Recognition of a discoidin domain by a helical minibinder

The target was a discoidin domain-containing protein from Bacteroidaceae, possibly a single domain of a larger chain.

Target sequence: MLKISKSAERKKENVLLTNAKDWIFTFMEGVENPESNSVAGTGSSDVATNGIPFWLTVDLKTVKTLTGIQTRHWGAGYAPTKVEIFTSEDGEKWVSIGQWTTKGGTQTITFEESVKTRYLKYQMITVPGRVDITRFYIYSWE

Starting binder, 81 residues: SPEELERLIAEDRAELRRLEREIKRLRAEIAAAGVPHPSDAPPGSEDSRLIAELFQAERAYDLASARVARRKRELEEARQQ

Here is the predicted structure of the unmutated complex.
Amino acid sequence: MLKISKSAERKKENVLLTNAKDWIFTFMEGVENPESNSVAGTGSSDVATNGIPFWLTVDLKTVKTLTGIQTRHWGAGYAPTKVEIFTSEDGEKWVSIGQWTTKGGTQTITFEESVKTRYLKYQMITVPGRVDITRFYIYSWE
Amino acid sequence: SPEELERLIAEDRAELRRLEREIKRLRAEIAAAGVPHPSDAPPGSEDSRLIAELFQAERAYDLASARVARRKRELEEARQQ
């Protein structure tokens, strides 16, 4: 009898989406360096404030099935410790999908359930005296 | 071919190990030098160059990591045909 070992059911693998060039980032008014390059790792810039929790939104241009995000910060002392994530169907009306307690200079947030959305908002809630983002990445279910 | 994909993945993984070492070194150098927050580093300064080197290495790592993930998926598909 031929026994075919299921080569681990063909897994959809979470894909780290790093193509910030095609996305449109919008930042809270008043942040330093409010441009897509500041969270894309090109050059030496970051998006920052002095102790003011800030937000960004991203238009992914198409609806994607998102499973999480990864943010990078200059270090643990420059990173938020609590954030909230929202999705939107139109980029204007936002629905919260949860809050997370976070730590470290590289923060991975895995959503409890995947979300289908074109628009995502990242809102810092608790921040240190200076806070930034050097990278903003998204995990997508393919 | 599966053999070609395996070779490319192995090359990418070697590059990832090299970049991981380089990133660790750059972070240590930045910490030891007291490099300021990126927005405070003057354009053209040594501090700005170190930050740019770190960001470039991290970007290269991220791109290679994504490429490995894609090639592993392609390899799996090729083996199932």

The site spanned strands bearing R72, R130, R135 and Y137 and loops bearing S44, D46, W74 and Y78. Labels like these denote target residues unless assigned to the binder, which faced them with two helices and a connecting loop. All structures and binding effects came from computation, not experiment. Each trial altered the incumbent, the best design so far, and was compared with it.

Trial 1 swapped H to D at position 37, where the loop histidine hydrogen-bonded to D46 and R130 and lay against W74 and Y78. The predicted loss was large. No reliable binding arrangement emerged, perhaps because the ring was gone and a negative charge now approached D46.

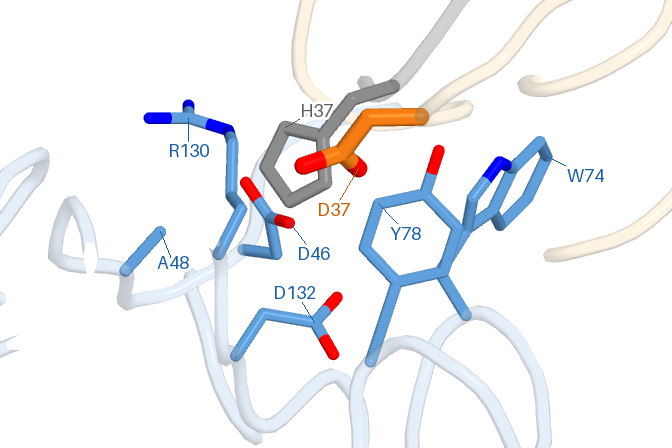
H to D at position 37 near target D46, W74 and R130, overlaid on the earlier pose, with the old side chain gray, the new orange and target residues blue. These views use one predicted model apiece and draw its polar contacts as dashes; only those that persist from model to model count as bonds in the text.

Trial 2 combined I to L at position 51, F to A at 55 and E to Q at 77. The isoleucine touched S44 and W74, the phenylalanine covered G41, S44, W74 and T134, and the glutamate had no lasting contact. The variant came out far behind in the prediction, with its placement uncertain. Losing the broad aromatic surface was a plausible, though unisolated, cause.

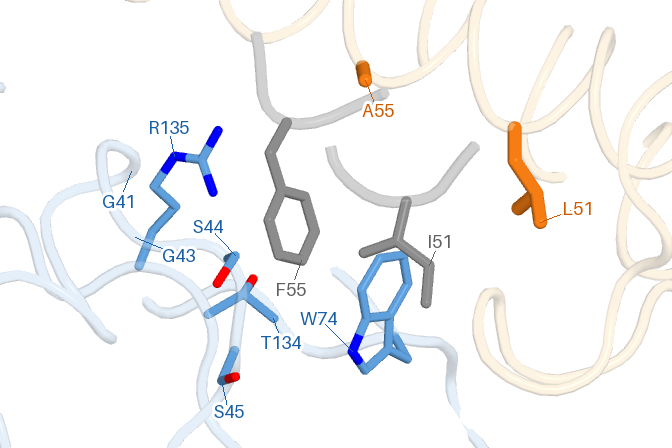
The swaps at 55 and 51 near target S44, W74 and T134.

Trial 3 changed A to Y at position 69, which only grazed E13. A large predicted loss followed. The tyrosine rested against E13 and binder R59 reached G41, contacts that did not explain the setback.

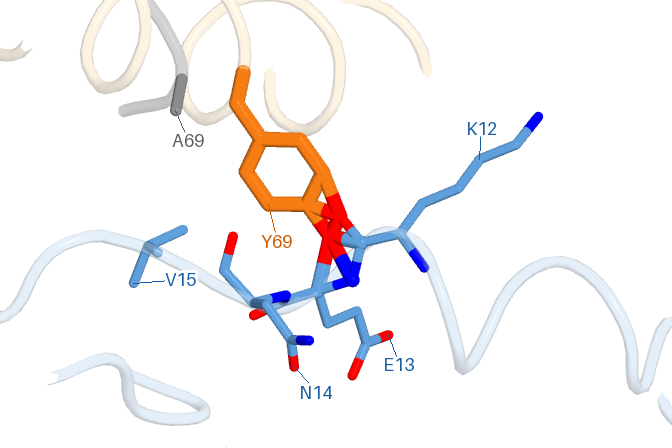
A to Y at position 69 beside target E13 and N14.

Trial 4 paired P to V at position 38 with L to Y at 54. Both old residues leaned on W74, the proline also on D46. The prediction put the pair far behind and left the complex ill defined. A looser loop or crowding at W74 could have been responsible.

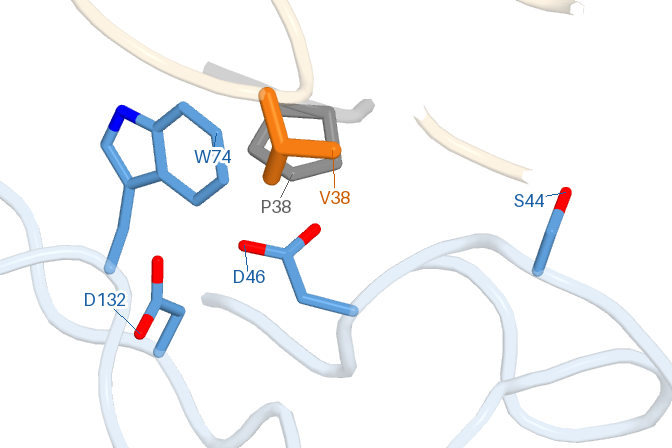
P to V at position 38 near target D46 and W74.

Trial 5 swapped P to V at position 36, S to P at 48 and D to Y at 62. The proline brushed W74, the serine hydrogen-bonded to S44, and the aspartate engaged R72 and Y137. The result was a large predicted loss, with no dependable pose. Removing the salt bridge to R72 and putting proline in a helix were both plausible causes.

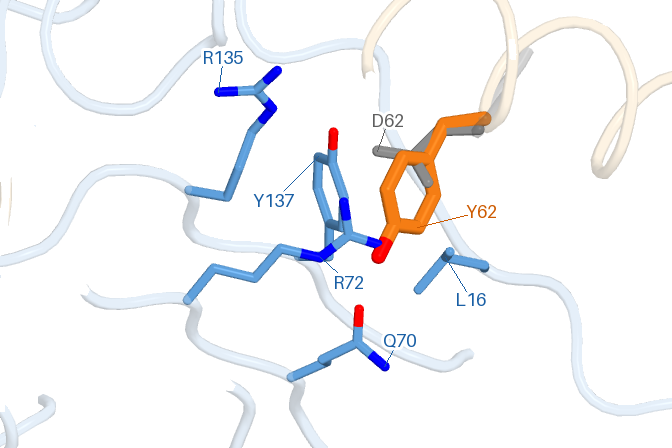
D to Y at position 62 near target R72 and Y137, overlaid on the earlier pose.

Trial 6 changed P to A at position 36, barely within reach of W74, and A to E at 52, which skimmed G43 and S44. This too fell far behind in the prediction and could not be placed with confidence. The loop may have needed proline's stiffness, or glutamate may have lacked room.

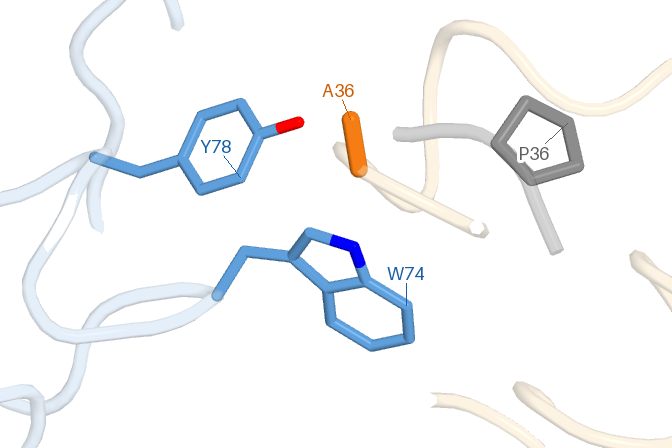
P to A at position 36 near target W74 and Y78, overlaid on the earlier pose.

Trial 7 swapped E to Q at position 58, where the glutamate formed a salt bridge with R135. The predicted loss was large and the binding geometry unresolved. Since glutamine has a similar shape, this design probably depended on the charge.

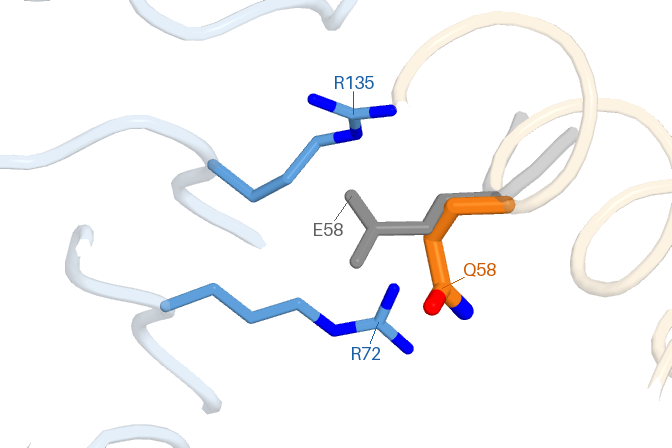
E to Q at position 58 near target R72 and R135, overlaid on the earlier pose.

Trial 8 combined A to I at position 52, E to A at 58 and R to K at 59. The alanine lay by G43 and S44, the glutamate paired with R135, and the arginine touched T42 and hydrogen-bonded to the A40 backbone. The variant came out far behind in the prediction, without a trustworthy pose. R135 had again lost its acidic partner, although the other swaps could have contributed. The starting design remained the incumbent.

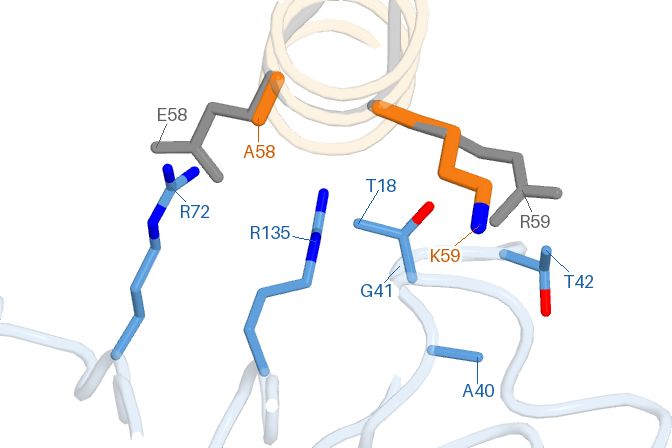
The swaps at 59 and 58 near target A40, T42 and R135.

Trial 9 changed R to D at position 59, replacing the side chain that reached A40 and T42. This brought a predicted gain and became the incumbent. The aspartate formed salt bridges with R72 and R135 and a hydrogen bond to Y137, suggesting that an acid suited this positive patch better than another arginine. Binder E58 shifted to R72, and the binder's loop gained a backbone hydrogen bond to W74 while giving up bonds to E32 and D46.

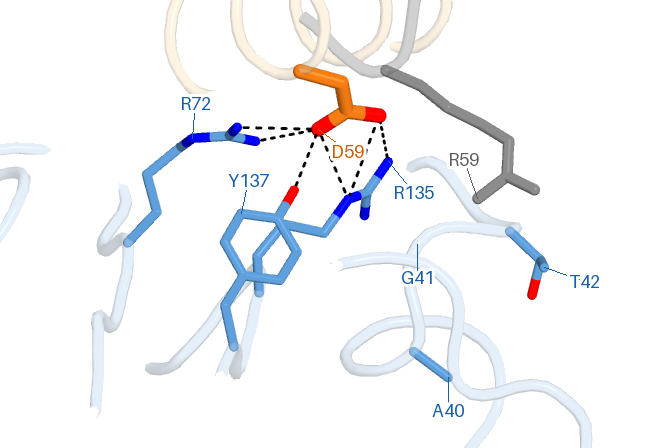
R to D at position 59 among target R72, R135 and Y137.

Trial 10 swapped H to R at position 37, I to F at 51 and F to L at 55. The histidine met Y78 and R130, the isoleucine S44, and the phenylalanine G43, S44, W74 and T134. Together they gave a large predicted loss. The new phenylalanine reached W74, but the leucine missed it, and the arginine brought positive charge close to R130. Repulsion and thinner packing may both have mattered.

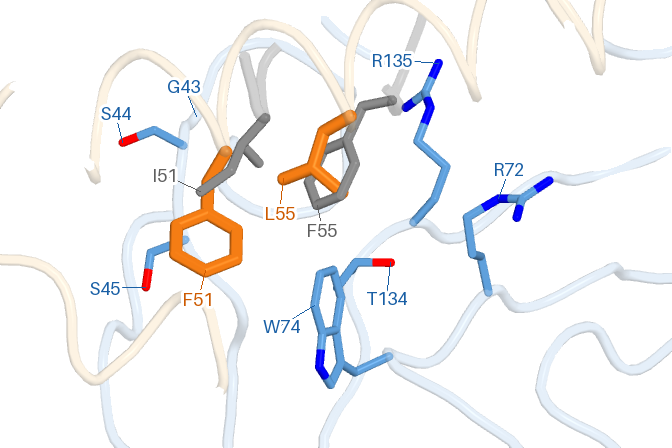
The swaps at 55 and 51 near target S44, W74 and T134.

Trial 11 changed P to N at position 38, S to T at 39 and I to N at 51. The proline nestled against S45, D46 and W74, the serine hydrogen-bonded to N33 and D46, and the isoleucine touched S44. The prediction left this variant far behind, its position on the target unclear. Polar asparagines may have been poor substitutes for nonpolar packing.

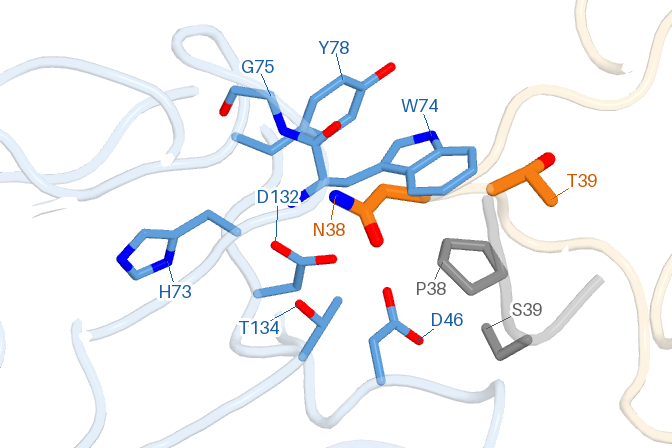
The swaps at 39 and 38 near target D46 and W74, overlaid on the earlier pose.

Trial 12 paired S to R at position 48, now scarcely touching S44, with E to Q at 58, now salt-bridged to R72. The pair came out ahead in the prediction and was carried forward. The arginine lay against S44, and the glutamine hydrogen-bonded to R72. In contrast to trial 7, binder D59 now supplied charge to both target arginines, which probably made an acid at 58 dispensable. Neither swap could be credited alone.

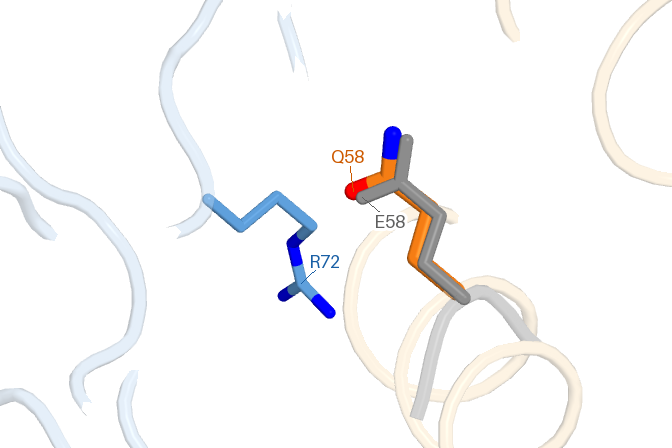
E to Q at position 58 beside target R72.

Trial 13 swapped R to K at position 48, Q to E at 58 and D to E at 62. The old residues contacted S44, R72, and R72 with Y137, respectively. A predicted loss resulted. The lysine bonded to the S44 backbone and position 58 regained its salt bridge, but the longer acid at 62 left R72 for Q70, possibly a poor exchange.

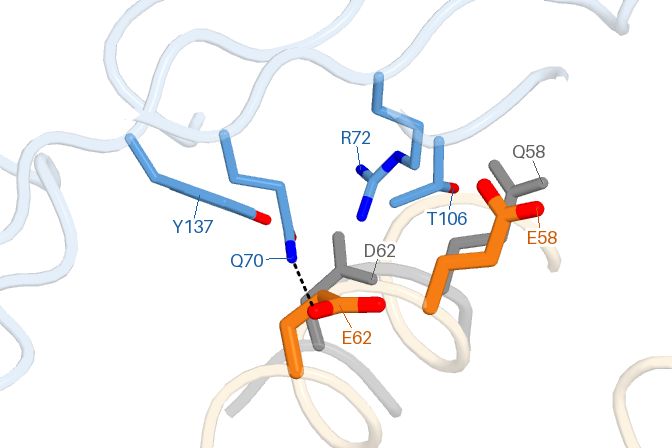
The swaps at 62 and 58 near target Q70, R72 and Y137.

Trial 14 changed L to V at position 63, which rested on T18. The prediction was essentially unchanged, and the incumbent stayed. Valine also reached T18, so the smaller side chain apparently sufficed.

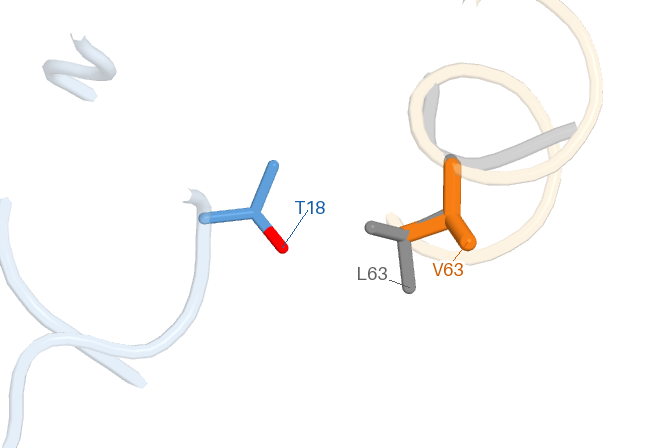
L to V at position 63 beside target T18.

Trial 15 combined S to G at position 1, D to A at 40 and I to V at 51. Only the isoleucine had a persistent contact, with S44. The predicted gain made this the incumbent. Valine kept that contact, while binder P36 gained a backbone hydrogen bond to Y78 and binder S39 bonded to N33 and D46. The loop may have settled better, though no single swap was shown to cause this.

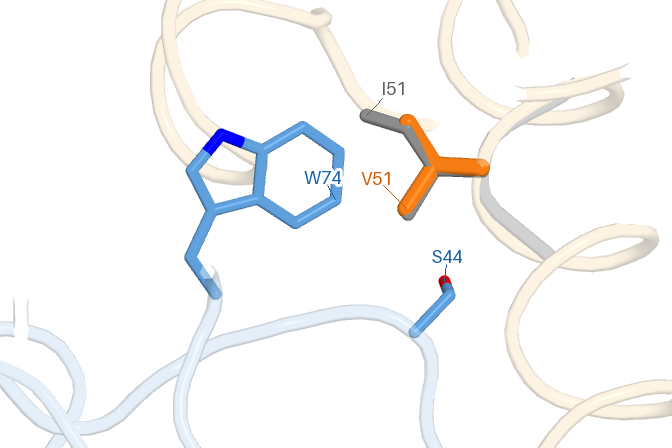
I to V at position 51 near target S44 and W74.

Trial 16 swapped I to F at position 30, against W74, and R to H at 70, salt-bridged to E13. The variant came out behind in the prediction. Phenylalanine still met W74, but histidine hardly reached E13, and binder Q58 lost a hydrogen bond to R72. The missing charge pair was one likely reason.

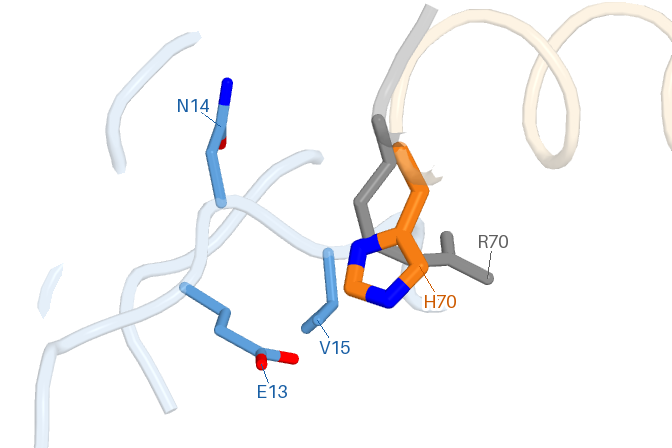
R to H at position 70 beside target E13.

Trial 17 changed D to N at position 62, which engaged R72 and Y137, and E to I at 74, whose negative charge sat near E13. The outcome was a predicted loss. Isoleucine made no lasting contact, and asparagine stayed on Y137 without the salt bridge. That sacrifice may have outweighed any relief of repulsion.

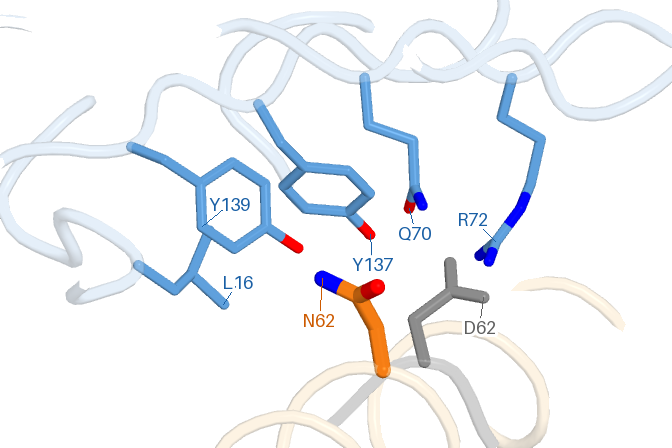
D to N at position 62 near target R72 and Y137.

The best design was that of trial 15, carrying binder G1, A40, R48, V51, Q58 and D59. It came out far ahead of the start in the prediction, with a confidently modelled interface.

Final sequence: GPEELERLIAEDRAELRRLEREIKRLRAEIAAAGVPHPSAAPPGSEDRRLVAELFQAQDAYDLASARVARRKRELEEARQQ

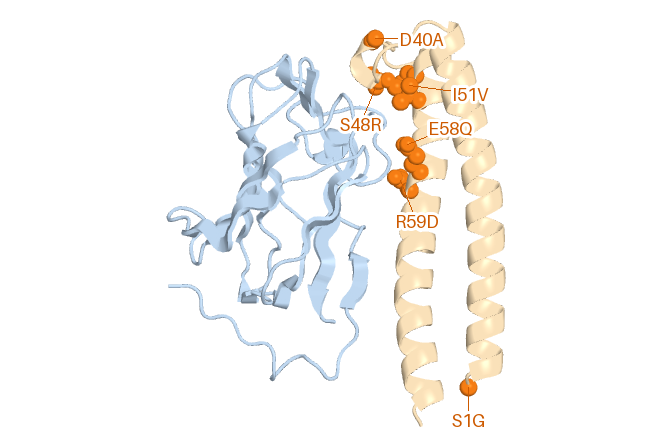
The final complex, with the target pale blue, the binder pale orange and side chains that differ from the start as orange spheres.

The predictions favored short acids facing the target's arginines: aspartate at position 59 for R72, R135 and Y137, and aspartate at 62 for R72. With these present, neutral glutamine served at 58. Around W74 and S44 they favored nonpolar packing from binder I30, V51, L54 and F55, with arginine at 48, and the binder loop kept P36, H37, P38 and S39 against W74, Y78, D46 and R130. Arginine at 70 complemented E13, while leucine and valine served equally at 63. Changes to avoid were aspartate at 37, tyrosine at 69 and leaving R135 without an acidic partner. On the weaker evidence of combined swaps, the predictions also disfavored arginine at 37, replacing the loop prolines, shrinking 55, and lengthening or neutralizing 62.